# Changing a nanobody against a Phytophthora RxLR effector

The target was an RxLR effector protein from Phytophthora.

Target sequence: MIEHAAKYGSTEPLARSLKKELLLKWTSANESPAKALKVLKLDKEATGLASNPALAMLADYVNVWNLKKPNQKTNLMNTIMTSSNCDDAIVARALEAAKQAKASEDWALQLQGFQFDRWVELGYSPKKMPGAVFGTKPTAEEASIVKQYAAYYKSQKTVFDAIKSLS

Starting nanobody, numbered sequentially: QVQLQESGGGLVQAGGSLRLSCAASGRIFRIQYQGWYRQAPGKERELVATIFSSGLEIYADSVRGRFTIARDNAKNTVYLQMNSLNPEDTAVYYCNADVHYRGSLGFYDYWGQGTQVTVSS

Modelled complex:
């Protein structure tokens, strides 16, 4: 409904109005972002996630949730990954592939960054991550992701250490 | 580290206008939302307006139609245009931003130092 209107270039004022009504409904019912993800059918679309037009709606609802529940803040990747249908390996491959299309590139880069951040927080060093996420032997595509993560990890350790000193 | 710098507060007569600015600087990966809260003496801090990274604008009922929030992404700056001001708008206005850092699952709330807005009758 809102997804279809936004996707096909229907009247922007109508799509915006329907979006506001849905956000207000979820807010009034105190619905979690995880439940909103399921209502939007985003828990079933790992391979098409970054190109799904409903992703923007979920992102806005996560922001509404964080405004109203500052002690229970979450983020878009955490909401997605706590869904029962999300496999790290499947999501990682889908995001890397989605970087190749202009329509999905921005979301793919954002979500890939959040996924890498999650792996850093889980303690996956560049040496441990390939086995933990992809299993025994990465494919050529997965090896590219491993190289990108290793570069990210090195730069992130420096920046992350600096940020932690601000407590 | 992120710093939020407010400007544009001051004294204005009822019915007048002011424009507040909030510039964000520092090591920022993404700002999820940025906006304004206010606190009058003896009152709790309350949301005034915020703008999401998507462009969605949220306003408190008490300011809807009189205040407009806008974002300049190139400058990481959010503006609050306040029209038709009345003495009940008198408060310290605080900039707030929810910021995501690279290498962290957490979001960090940052607050400015506040800028005084005084509306005289």

All structures and outcomes here were computed, and none was confirmed by experiment.

## Round 1: Y33R and D109G

The nanobody's Y33, in CDR1, lay against target N63 and L67 and hydrogen-bonded to K73, which also formed a salt bridge with D109 in CDR3. With both changed, predicted affinity decreased sharply, and the starting sequence remained the working design. No reliable binding mode emerged. Removing an acid and adding a positive charge near K73 may both have hurt.

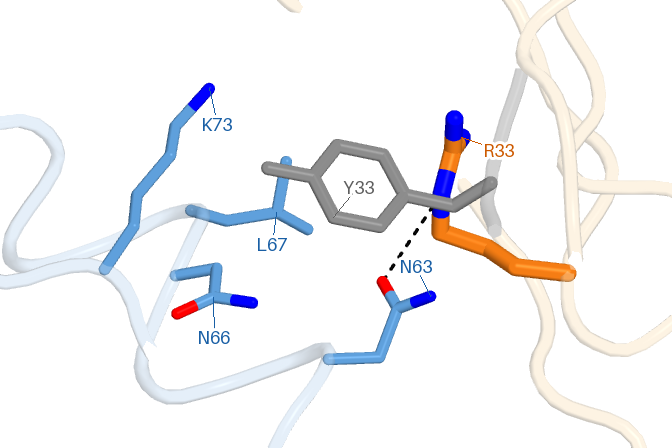
Y33R beside target N63, L67 and K73, with the old side chain gray, the new orange and the target blue. Only one of the repeated predictions is pictured each time, with dashes for its possible hydrogen bonds; some don't hold up in repeat predictions, and the text doesn't count them.

## Round 2: L105Y

L105, in CDR3, rested on target R118 and E121, its backbone hydrogen-bonded to N75. Tyrosine left computed binding about level and was not kept. It packed on all three residues and bonded to the backbone of N78, but the extra reach brought no evident benefit.

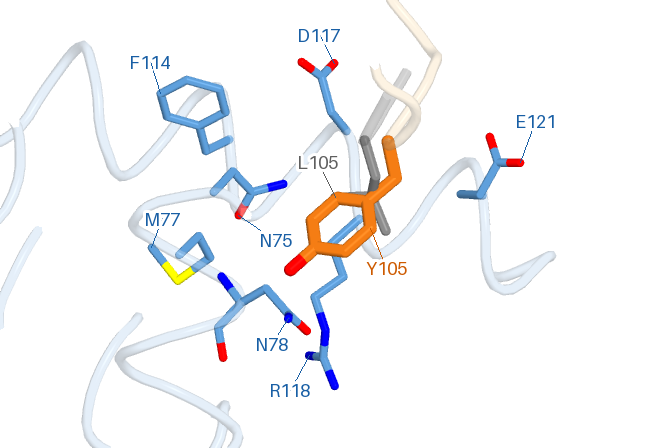
L105Y with target N75, N78, R118 and E121.

## Round 3: F52V and L56I

In CDR2, F52 covered target D60, N63, V64 and L67, while L56 leaned on D60. The variant ranked worse and was dropped. I56 added contacts with K19 and K20, but V52 reached only N63, and the nanobody's Q32 lost its backbone bond to that residue. Losing the broad aromatic ring was a plausible, though not isolated, cause.

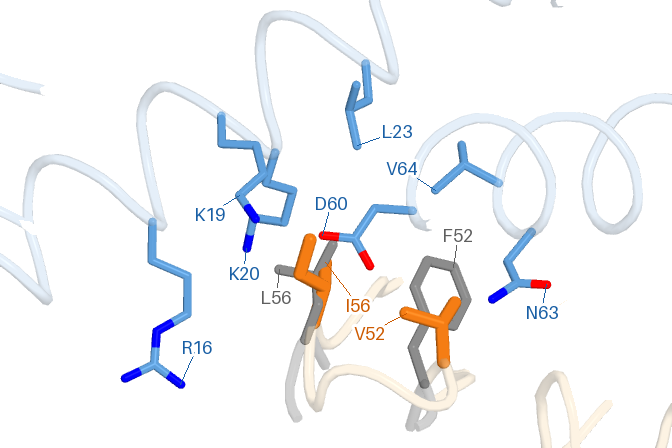
F52V and L56I near target K19, K20, D60 and N63.

## Round 4: S53N and D98N

S53, in CDR2, only grazed target N63, whereas D98, in CDR3, formed a salt bridge with K73. Computed binding went far down, and the pair was discarded. The model could not place this variant convincingly. Neutralizing D98 seemed the likelier culprit, although S53N may have contributed.

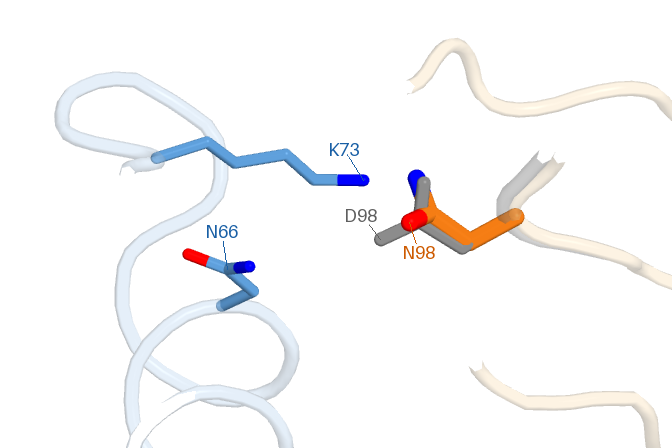
D98N near target N66 and K73, with the variant overlaid on the earlier pose.

## Round 5: L56H

This round changed only L56, which lay against target D60. Predicted affinity decreased, so leucine stayed. Histidine just brushed L23 and D60, suggesting that a rigid, polar ring fitted here less well than an aliphatic chain.

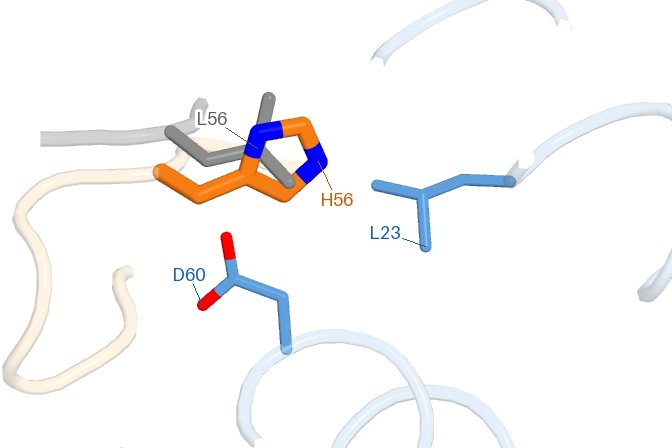
L56H beside target L23 and D60.

## Round 6: Y33K and R102F

Y33 contacted target N63, L67 and K73, and R102, in CDR3, rested on Y152. The double change ranked far worse and was set aside. In a shifted pose, F102 spread over a patch including V120, Y152 and F160, but K33 scarcely reached L67, and F52 left D60 and V64. The new packing apparently could not offset these losses.

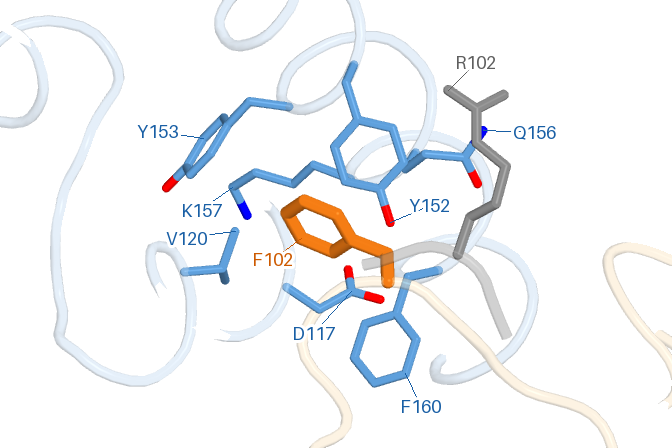
R102F among target V120, Y152, Q156 and F160.

## Round 7: Y33H and L105Y

Y33, the partner of target N63, L67 and K73, was changed along with L105, the neighbor of N75, R118 and E121. Predicted affinity fell steeply, and neither change was retained. The nanobody bound differently, with H33 touching only N63 and Y105 moving to the surface around L109 and F116. Since L105Y alone had been neutral, suspicion fell on Y33H.

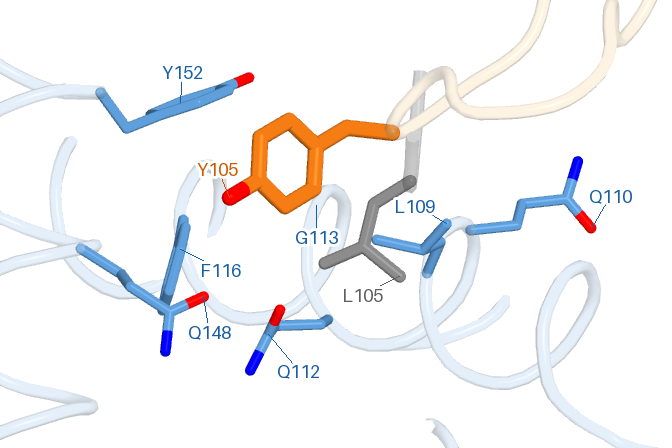
L105Y near target L109, F116 and Y152, with the old binder overlaid on the new pose.

## Round 8: S54D

S54, in CDR2, hydrogen-bonded to target D60. With aspartate there, computed binding went down heavily, so serine remained. No dependable pose was found, probably because a hydrogen-bond donor had given way to a charge that repelled D60.

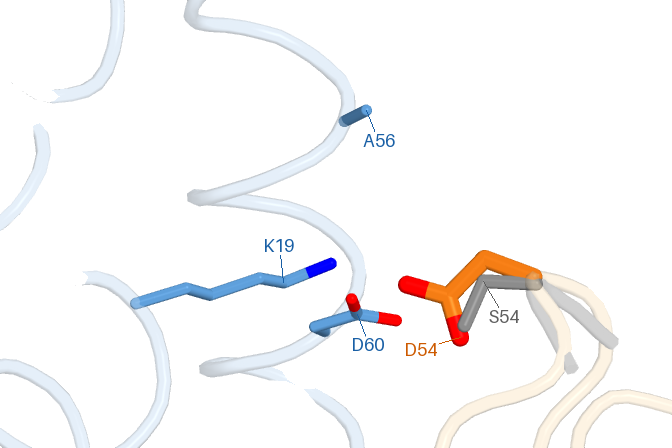
S54D near target K19 and D60, with the variant overlaid on the earlier pose.

## Round 9: D98H and S104R

D98 paired with target K73, while S104, in CDR3, only skimmed D117 and E121. This variant ranked far worse and was abandoned. It adopted another pose, with H98 glancing off N63 and R104 off L109. The result again suggested a need for the acid at 98, though neither change was tested alone.

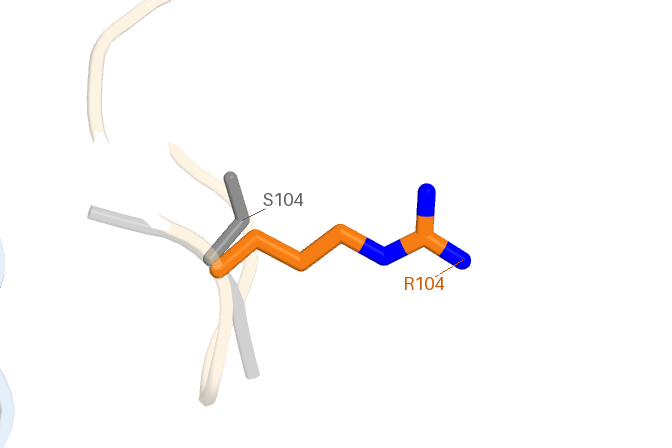
S104R with the old binder overlaid on the new pose and no target residue near enough to draw.

## Round 10: Y33D

Here Y33, which met target N63, L67 and K73, was changed by itself. A large decrease in predicted affinity followed, and tyrosine stayed. D33 made no lasting contact, and the pose shifted, bringing CDR2 to target K7 and Y8. A charge complementary to K73 apparently could not replace the ring's packing.

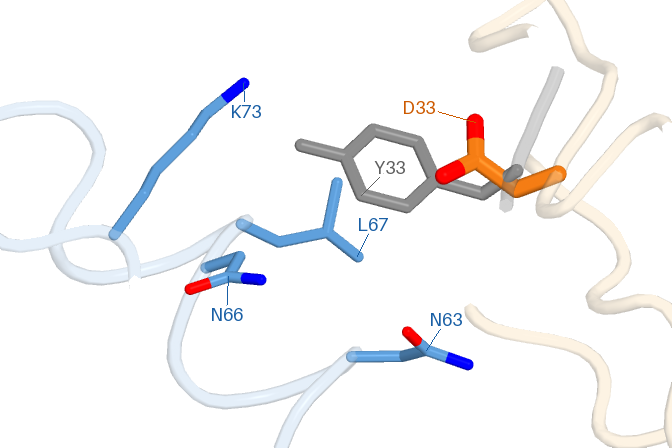
Y33D with target N63, N66, L67 and K73.

## Round 11: L105T

L105 lay on target R118 and E121, with a backbone bond to N75. Computed binding went up with threonine, and this became the working design. T105 still packed on R118 and E121 and now hydrogen-bonded to E121 through both side chain and backbone. A short polar residue probably suited this charged surface. Elsewhere, framework L47 met target L67, and the backbone of E57 bonded to K20.

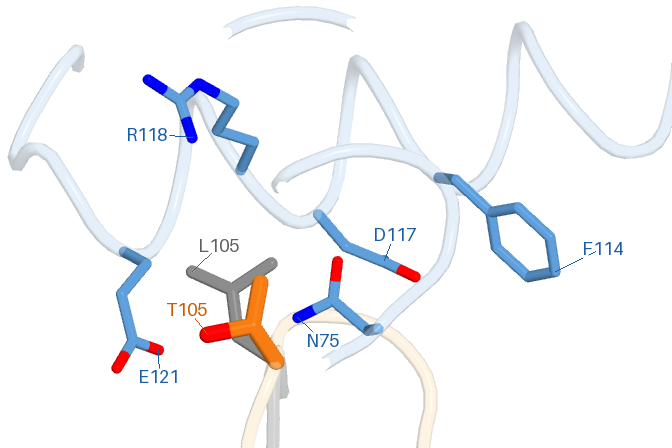
L105T beside target N75, R118 and E121.

## Round 12: I58F

I58, in CDR2, touched target L67 in the working design. Phenylalanine ranked about the same and was not adopted. It reached K20, L24 and V64, and the nanobody's E57 gained salt bridges to R16 and K20, but L47 and T50 lost L67. Gains and losses seemed to cancel.

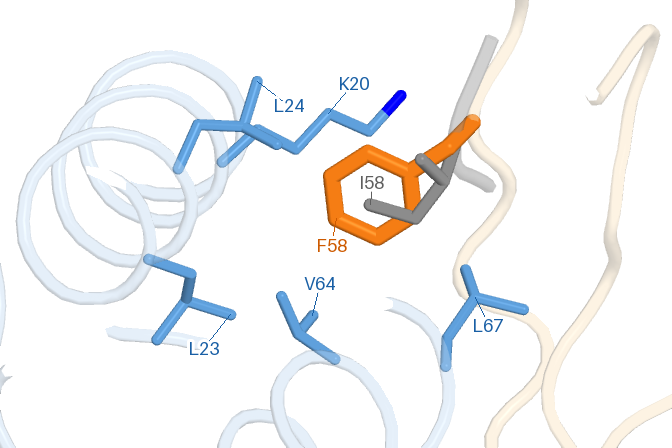
I58F among target K20, L24, V64 and L67.

## Round 13: H100W and G103N

In CDR3, H100 packed on target F114 and hydrogen-bonded to D117, as did the backbone of G103. Predicted affinity decreased greatly, and both changes were rejected. The pose shifted: W100 lay on G113 and F114, N103 made only faint contacts, and both bonds to D117 disappeared. Either larger residue may have pushed the loop out of place.

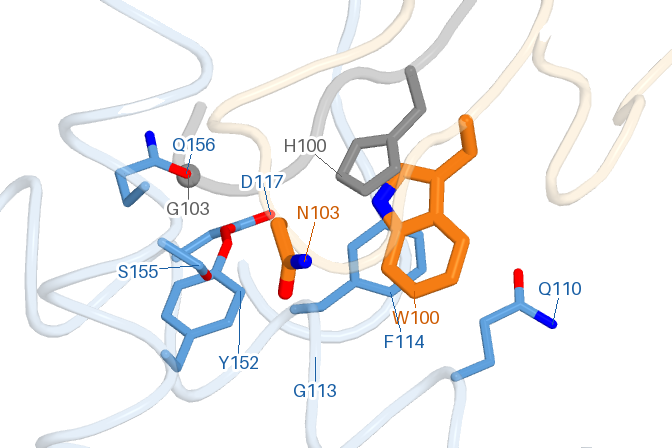
H100W and G103N near target F114, D117 and Y152.

## Round 14: E57L and S104G

The backbone of E57, in CDR2, bonded to target K20, and S104 lightly touched D117 and E121. Computed binding went down, leaving the working design unchanged. In a shifted pose, L57 brushed A5 and A6, G104 brushed N75 and E121, and the bond to K20 was gone. The contacts did not reveal which change was responsible.

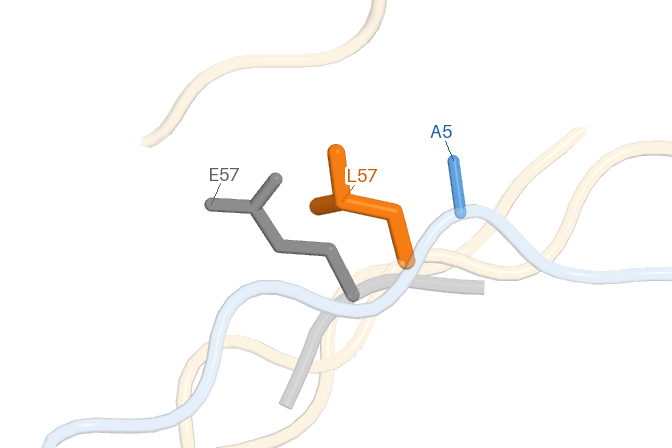
E57L near target A5.

## Round 15: R102L and F107T

R102 packed on target Y152 and hydrogen-bonded to S155, while F107, also in CDR3, covered K73 and T74. Predicted affinity held roughly steady, and the pair was not carried forward. L102 settled on Q156, T107 kept only light contacts, and the nanobody's R30 gained a salt bridge to D117. Neither original side chain appeared indispensable.

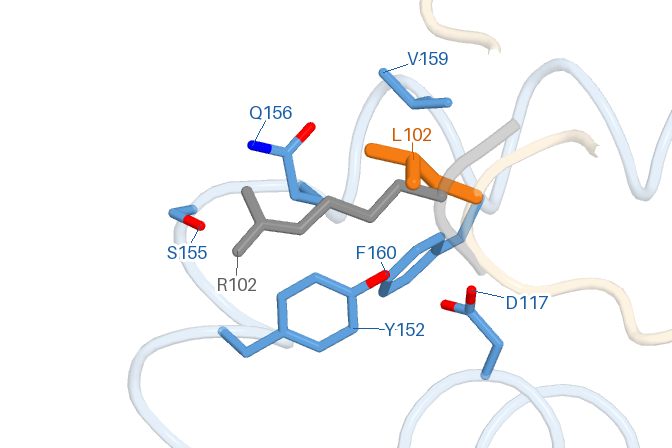
R102L near target Y152, S155 and Q156.

## Round 16: L56M and R102P

L56 now lay against target K20 and D60, and R102 engaged Y152 and S155. The variant ranked better and became the working design. M56 extended across K19, K20, L23 and D60, while P102 packed on Q156, V159 and F160. Both added nonpolar contact, and proline may have stiffened CDR3, but their contributions could not be separated.

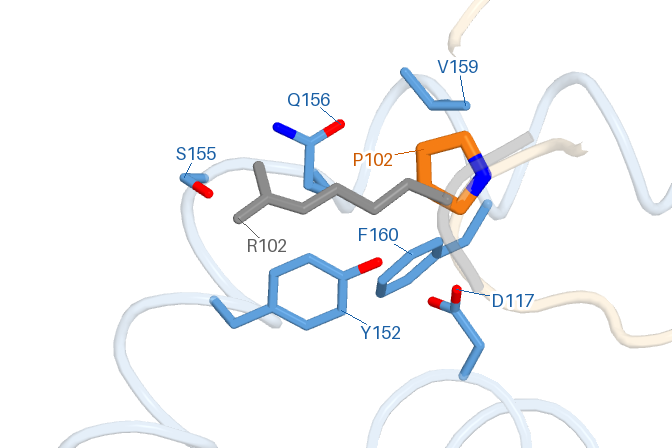
R102P beside target Q156, V159 and F160.

## What the predictions favor

The best design carried L56M, R102P and L105T. It ranked far better than the start, with a confidently predicted interface.

Final sequence: QVQLQESGGGLVQAGGSLRLSCAASGRIFRIQYQGWYRQAPGKERELVATIFSSGMEIYADSVRGRFTIARDNAKNTVYLQMNSLNPEDTAVYYCNADVHYPGSTGFYDYWGQGTQVTVSS

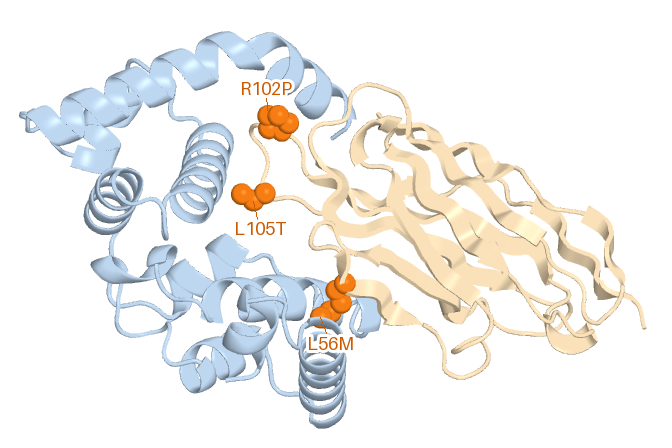
The final complex, with the target pale blue, the nanobody pale orange and the changed side chains as orange spheres.

On the target helix bearing D60, N63, V64 and L67, the predictions favor aromatic rings at nanobody positions 33 and 52, with a small hydrogen-bond donor at 54. Target K73 appears to want acidic partners at 98 and 109, while D117 is served by H100 and the backbone of G103. A short hydroxyl side chain at 105 suits target E121. Nonpolar residues were favored as a pair: methionine at 56 toward K19, K20 and L23, and proline at 102 toward V159 and F160.

The clearest things to avoid are replacing Y33, placing an acid at 54 and putting histidine at 56. Shrinking F52, removing the acids facing K73 and enlarging positions 100 and 103 also accompanied lower predicted affinity, though only in paired changes. Larger rings at 58 or 105 reached more of the target without improving computed binding.